The target was a VapC family toxin of a type II toxin-antitoxin system from Ignavibacteria.

Target sequence: MKNKGILIDSDVIIWFLRGKPEVVEKLSILFDSSHLFVSVITITGIFARAKKSEIKIIDDLFTSLGIVEINTKIVKLAGSFINEYRKSSMVEIADDLIAASVKINNLMFFTFNKKHYPMCGNEELL

Starting minibinder sequence: SNSPSYGFGVTRKMVEMLQEENPEVLEAERRLNASSDPEERKRLLKEAIRYEFADGISYDDIFGYSSSNYPDITEEEIEELMEEVLNE

In silico complex, binder last:
């Protein structure tokens, strides 16, 4: 059985940094069974919100994850999502880029903010 | 092994340090997870939400986590608890 990689959304990382036991345990289980990834968009957002005491553990965490870069295919698809959801107050441009990254790289997606990702279905969402 | 690790560059000691920095949020959630009384569960969720807002976590992140992790509490009820906190 093939296991897809899993892209971890920024909200999951935020809850991990708060030490939520269920999130820490879930990420540990996923790390043992799957390849975990983080988008450069998420990395930017995490550092923008990071407390000084969190910087070292954030660096250590991201060193252990695969990094998903933004390429031309991703931005083109994200552009279509931006156009489609332009009127939605729940879908931000960063969400469109992250969703496009999930689809272009054929990844599973771990987020608690499902309302931000109407373009993602059960075939992608954990 | 005597020092279990979480396998992604994170040790148990690092997790313990994170948890020591967020004691009120974690205690409220611990009590919530231990309760089976629906009204007590909502009161404890509201307490956790209060600390999470105070810690600077966004409305959307709190809603997403709460709705995903407490399916016995409806999305409408979660939104009501969050609005009550914001109006305090």
């Amino acid at each position: 059985m093939k296991n897809k990689g899993i892209l971890i959304d920024s909200d999951v990382i935020i809850w991990f940094l708060r030490g939520k036991p269920e999130v820490v345990e879930k990420l540990s289980i996923l790390f043992d069974s799957s390849h975990l990834f983080v988008s450069v968009i998420t990395i930017t957002g995490i550092f923008a919100r990071a407390k000084k005491s969190e910087i070292k553990i954030i660096d250590d965490l991201f060193t252990s994850l695969g990094i998903v870069e933004i390429n031309t295919k991703i931005v083109k698809l994200a552009g279509s999502f931006i156009n489609e959801y332009r009127k939605s107050s729940m879908v931000e441009i960063a969400d469109d880029l992250i969703a496009a990254s999930v689809k272009i790289n054929n990844l599973m997606f771990f987020t608690f903010n499902k309302k931000h990702y109407p373009m993602c279905g059960n075939e992608e969402l954990l | 092994s005597n020092s279990p690790s979480y396998g992604f560059g994170v040790t148990r000691k690092m997790v313990e340090m994170l948890q020591e920095e967020n004691p009120e949020v974690l205690e409220a959630e611990r009590r919530l997870n231990a309760s089976s009384d629906p009204e007590e569960r909502k009161r404890l969720l509201k307490e956790a939400i209060r600390y999470e807002f105070a810690d600077g976590i966004s409305y959307d992140d709190i809603f997403g986590y709460s709705s995903s992790n407490y399916p016995d509490i409806t999305e409408e009820e979660i939104e009501e608890l969050m609005e009550e906190v914001l109006n305090e």

All structures and outcomes described here are computed predictions, and none has been tested by experiment.

## Step 1: G7→M + F63→D

The G7→M + F63→D variant was predicted to engage the target far less strongly than its parent, the starting design. In the parent, loop residue G7 had no lasting contact, while F63 in helix 4 rested against the target's K115. The variant could not be placed reliably on the target, so its contacts could not be read. Either a bulkier, less flexible loop or the loss of aromatic packing might have been responsible. Both mutations were discarded.

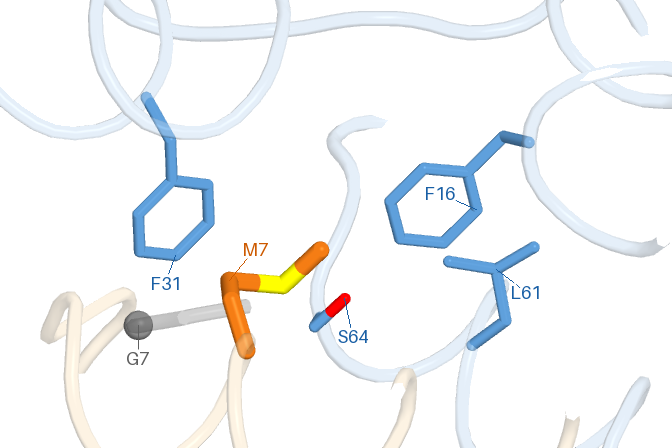
G7→M with target residues F16, F31, L61 and S64, showing the old side chain in gray, the new one in orange and the target's residues in blue. Only one of the repeated predictions is pictured each time, with dashes for its possible hydrogen bonds; the discussion ignores those that don't recur across predictions.

## Step 2: F8→W + E79→W

The short version for F8→W + E79→W: likely no change in predicted binding. The binder's loop residue F8 lay against the target's F31 and L61, and the larger tryptophan also reached F16, L27 and S28. Binder position 79, in helix 5, made no consistent contact before or after. This largely hydrophobic patch seemed to have room for a bigger ring, but the pair brought no net gain and was not kept.

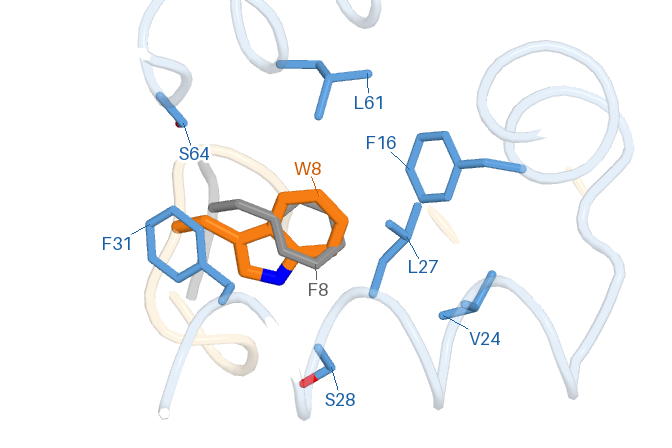
F8→W among target residues including F16, L27, S28, F31 and L61.

## Step 3: G7→S + F63→Y

The modelled interface after G7→S + F63→Y was plausibly as stable as before. Where glycine had made no regular contact, serine touched the target's F31 and hydrogen-bonded to its D32. Tyrosine preserved the packing against the target's K115 and added a hydrogen bond to it. Set beside step 1, this suggested that a small residue at 7, a ring at 63, or both mattered more than extra hydrogen bonds. The parent stayed.

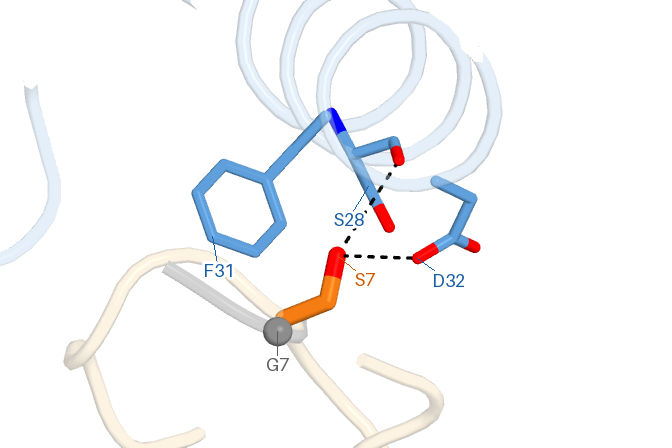
G7→S beside the target's S28, F31 and D32.

## Step 4: Y6→V

The computed verdict on Y6→V was that it was inconsequential. Tyrosine at this loop position only grazed the target's F31, and valine only grazed its S28. The side chain apparently contributed little in this parent, so shrinking it cost little. Y6 was retained.

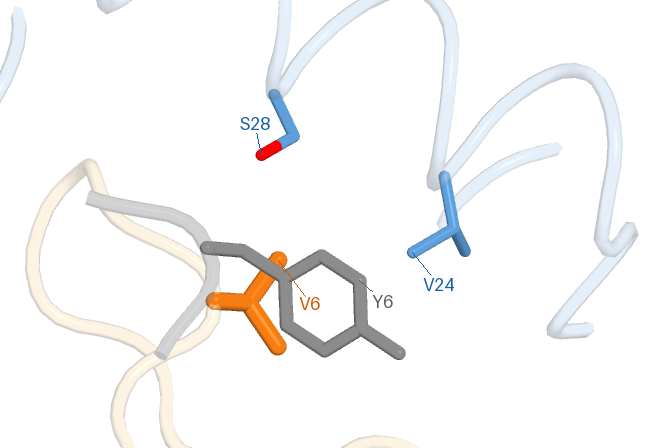
Y6→V with the target's V24 and S28.

## Step 5: E29→K

With E29→K, the binder was predicted to hold the target far less strongly than the parent did. E29, in helix 2, had packed against the target's K20 and formed a salt bridge with it, despite lying near the target's acidic E22. Lysine replaced that bridge with two neighboring positive charges.

Other contacts changed too. The binder's Q19 lost its hydrogen bond to the backbone of target G19, while the target's R18 lost its packing with binder N22 and its salt bridge with binder D55. New hydrogen bonds elsewhere did not compensate. Complementing K20 thus appeared more important than avoiding E22, and the mutation was rejected.

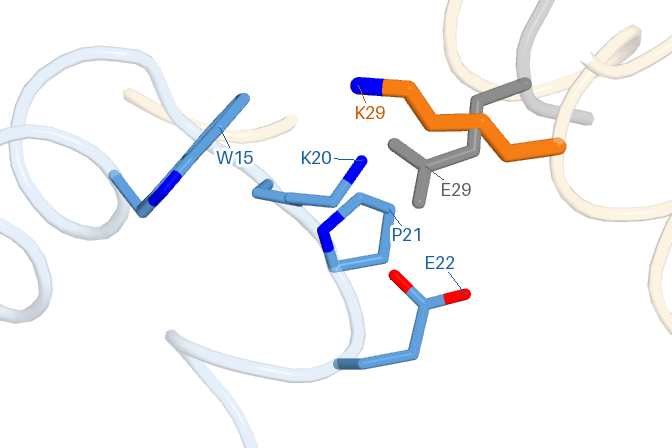
E29→K near the target's W15, K20, P21 and E22.

## Step 6: E21→K

In brief, the prediction for E21→K was worse binding. E21, in helix 1, had hydrogen-bonded to the target's S53, whereas lysine found no stable partner. As in step 5, binder Q19 let go of the backbone of target G19, and binder D55 lost its salt bridge to target R18, although new bonds formed to the R18 backbone. The cost may have come from this wider rearrangement as much as from the lost bond to S53. E21 stayed.

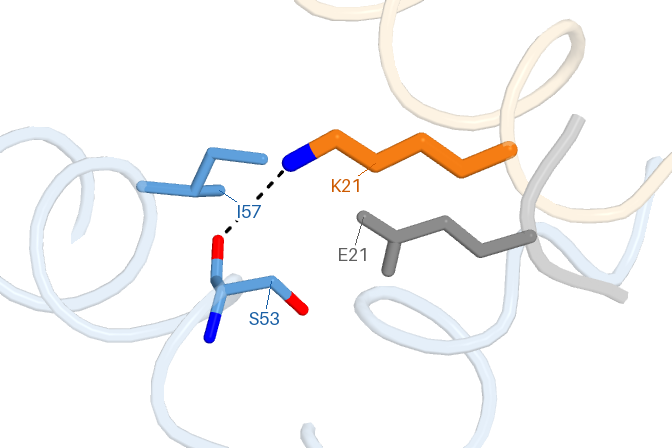
E21→K with the target's S53 and I57.

## Step 7: G9→A

After G9→A, the modelled interface was plausibly less stable. This loop glycine had only brushed the target's S64. Alanine made no persistent contact, and the binder's neighboring V10 came away from the target's F16. Glycine permits backbone angles that other residues disfavor, so it may have helped the loop present its hydrophobic side chains. The parent kept it.

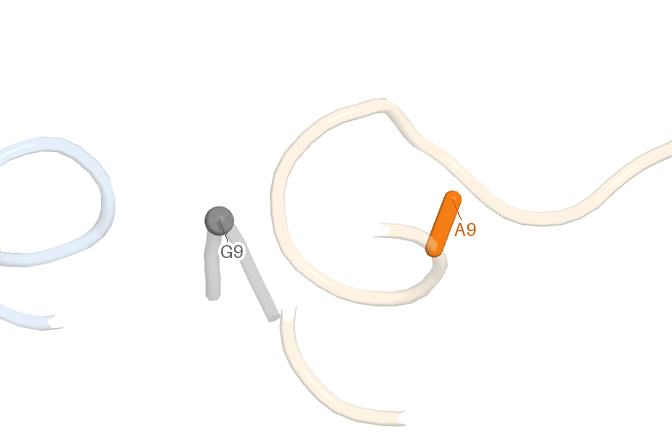
G9→A, with the old binder overlaid on the new pose and no target residue near enough to draw.

## Step 8: D55→M

Evaluated computationally, D55→M came out as detrimental. D55, in helix 3, had lain against the target's R18 and formed salt bridges with its R18 and K51. Methionine still touched R18 but had no charge to offer, and the binder's N22 also lost its packing on that arginine. This basic patch seemed to need a carboxylate as well as close contact. The mutation was dropped.

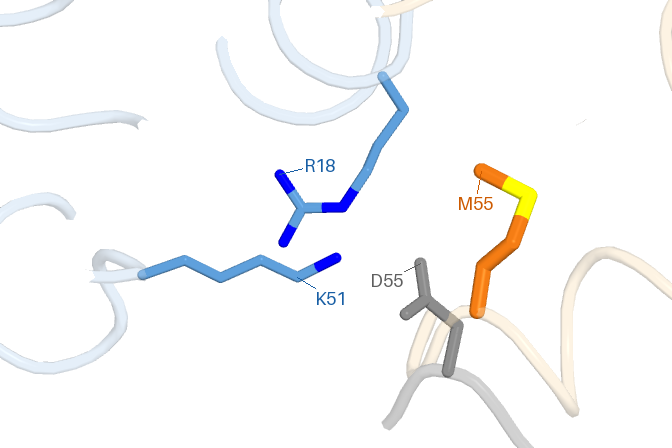
D55→M beside the target's R18 and K51.

## Step 9: E52→A

The E52→A variant was expected to engage the target less strongly than the parent. E52, also in helix 3, had rested on the target's W15 and formed a salt bridge with its K20. Alanine kept contact with W15 but lost the bridge, and another between binder D61 and target R49 disappeared. A methyl group alone was probably too little beside a lysine that could use a polar partner. The parent was unchanged.

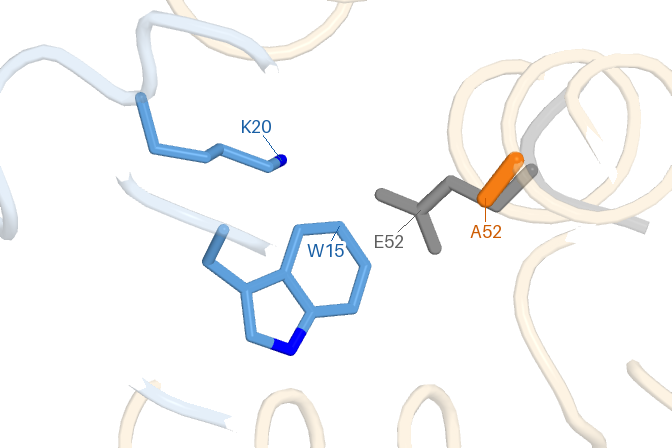
E52→A with the target's W15 and K20.

## Step 10: E52→H

The short version for E52→H: likely better binding, by prediction. Histidine packed against the target's W15 and exchanged the salt bridge to its K20 for a hydrogen bond. Elsewhere, binder N22 gained a hydrogen bond to the backbone of target R18, while the binder's I57 and I62 lost contact with the target's R18 and W15, respectively.

Together with step 9, this suggested that position 52 benefited from a polar link to K20 but did not need a negative charge. A flat imidazole ring may also have suited the tryptophan. This variant became the parent.

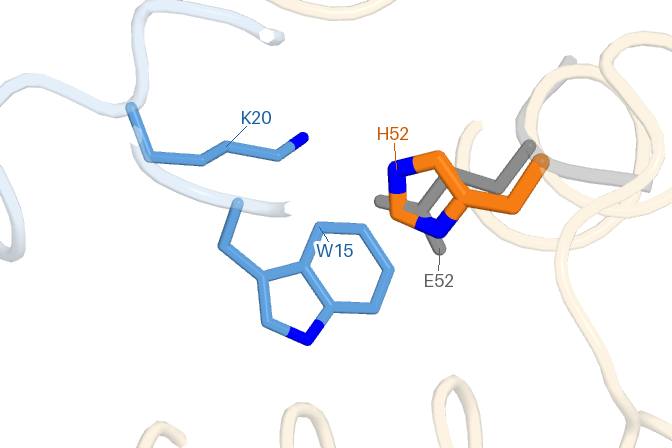
E52→H with the target's W15 and K20.

## Step 11: Q19→K

The predicted interface after Q19→K was far less stable than that of the new parent. Q19, in helix 1, had sat against the target's G19 and hydrogen-bonded to its backbone. Lysine instead lay along the target's R18, close to the positive charge of its K51. The binder shifted, pulling its Y6 off target V24 and its F8 off target F16 and L27, though its V10 and M14 found new contacts. The glutamine plausibly helped set the binder's position, and it was retained.

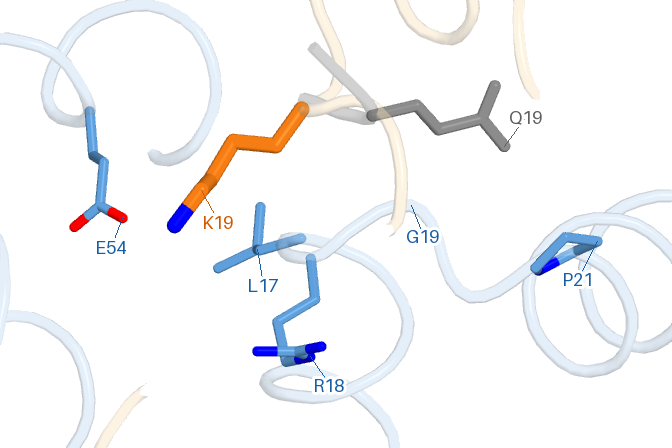
Q19→K near the target's L17, R18, G19, P21 and E54.

## Step 12: D55→E + Y65→F

For D55→E + Y65→F, the computed verdict was strongly detrimental. Glutamate kept the salt bridge to the target's R18 but lost both the packing against it and the bridge to target K51. In helix 4, phenylalanine touched the target's W15, K20 and F112 just as tyrosine had. The contacts hinted that the longer acid fitted poorly, but the missing tyrosine hydroxyl could also have mattered, since neither mutation was tried alone. Neither was kept.

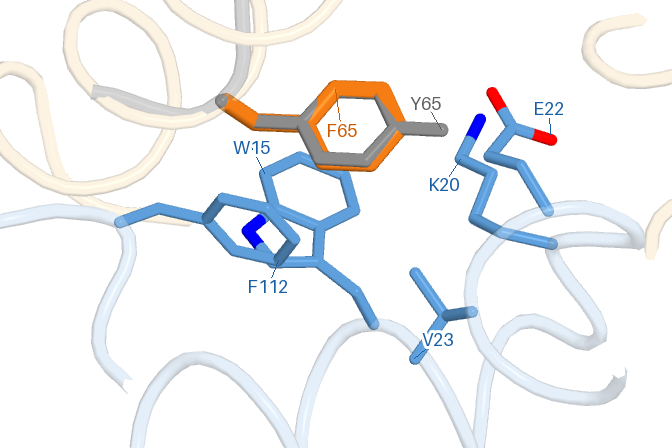
Y65→F among the target's W15, K20, E22, V23 and F112.

## Step 13: M14→Q + N69→Q

The M14→Q + N69→Q variant was predicted to engage the target more strongly than the parent did. In helix 1, glutamine preserved methionine's contact with the target's I57 and added a hydrogen bond to the target's D60. Position 69, in helix 4, only skimmed the target's E22 and F112 in either form. The binder's N33 also picked up a hydrogen bond to that E22.

Glutamine suits a boundary between nonpolar and charged surface, because its stem can pack while its amide donates a hydrogen bond. That made position 14 the likelier contributor, although the pair was never separated. Both mutations joined H52 in the new parent.

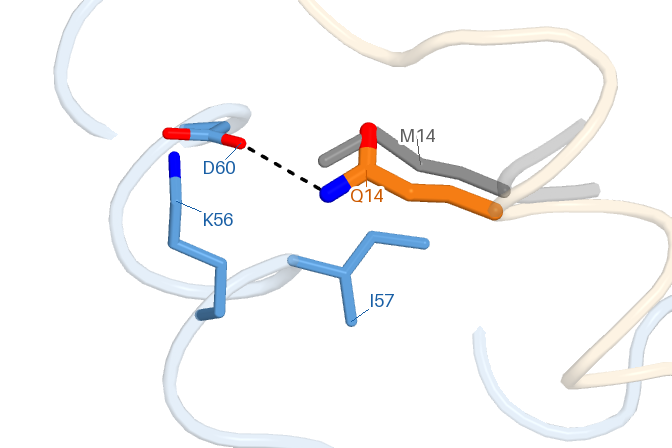
M14→Q beside the target's K56, I57 and D60.

## Step 14: F8→Y + S68→A

In short, F8→Y + S68→A likely left modelled binding unchanged. In this parent, F8 already touched the target's F16, L27, S28, F31 and L61, and its backbone hydrogen-bonded to target S64. Tyrosine kept all of these and added a hydrogen bond to the backbone of target V24. In helix 4, alanine met the target's F112 as serine had. The new bond may only have repaid the cost of taking a hydroxyl out of water. The parent stayed.

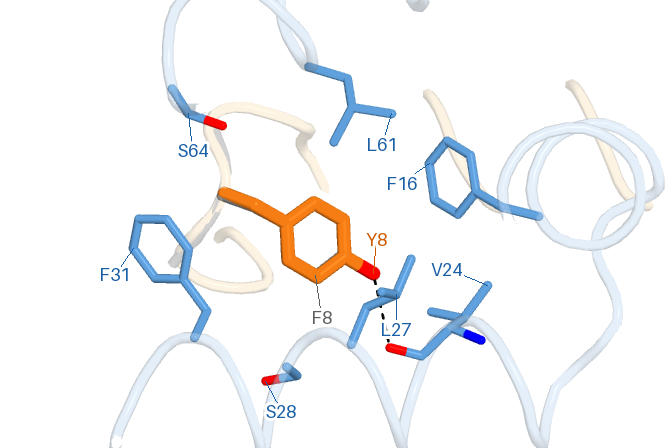
F8→Y among the target's F16, V24, L27, S28, F31, L61 and S64.

## Step 15: E21→A + H52→D

After E21→A + H52→D, the computed interface was plausibly about as stable as before. Alanine gave up the hydrogen bond to the target's S53. Aspartate stayed against the target's W15 but traded the hydrogen bond to its K20 for a salt bridge to its R18. Either both changes were mild, or a gain offset a loss. The S53 bond therefore seemed dispensable in this setting, and position 52 seemed able to use either basic neighbor. The pair was not carried forward.

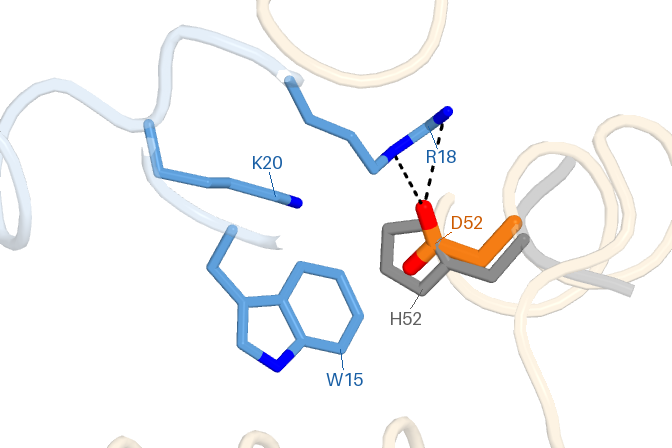
H52→D with the target's W15, R18 and K20.

## Step 16: V15→R + L18→I

The prediction for V15→R + L18→I was that the pair was detrimental. Both positions lay in helix 1. Arginine kept valine's contact with the target's V24, adding a salt bridge to its E25 and a hydrogen bond to its S28. Isoleucine kept leucine's contacts with the target's F16, L17 and I57 and also reached V24.

Despite these local gains, the binder moved. As in step 11, its Y6 left target V24 and its F8 left target F16 and L27. Unseating that loop may have outweighed the new contacts, though neither mutation could be singled out. Both were rejected.

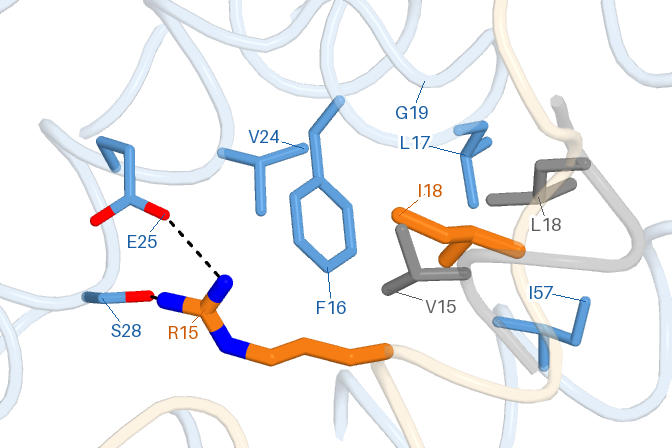
V15→R + L18→I with target residues including F16, L17, V24, E25, S28 and I57.

## The final design and what the target favored

The best design was the parent from step 13, carrying M14→Q + E52→H + N69→Q. It was predicted to bind far better than the starting design, and its interface was modelled with confidence.

Final sequence: SNSPSYGFGVTRKQVEMLQEENPEVLEAERRLNASSDPEERKRLLKEAIRYHFADGISYDDIFGYSSSQYPDITEEEIEELMEEVLNE

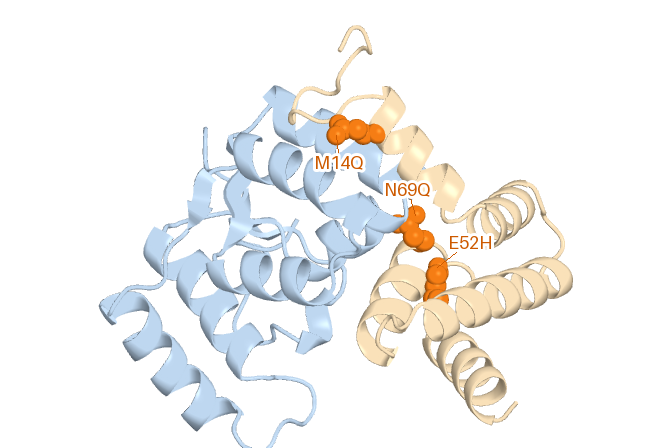
The whole final complex, with the target in pale blue, the binder in pale orange and the side chains changed from the start as orange spheres.

The predictions favored a binder that covered the target's hydrophobic patch around F16, V24, F31, I57 and L61. On the binder, that meant an aromatic ring at 8 and nonpolar side chains at 10, 15 and 18, with glycine at 9 apparently shaping the loop. At the patch's edge, glutamine at 14, introduced together with Q69, both packed and reached the target's D60.

Around the target's W15, R18 and K20, the predictions favored acidic or neutral polar partners: glutamate at binder position 29, aspartate at 55, glutamine at 19 for the target's backbone, and a residue at 52, such as histidine, that could both pack and form a polar bond. The binder's Y65 and F63 extended the interface with rings against the target's F112 and K115, respectively.

The predictions argued against lysine at binder positions 19, 21 or 29, alanine at 9 or 52, and removing the charge at 55. They also disfavored the pairs G7→M + F63→D, D55→E + Y65→F and V15→R + L18→I. Extra contacts alone were no guarantee of improvement: the favored designs kept the aromatic loop seated and gave the target's basic side chains compatible partners.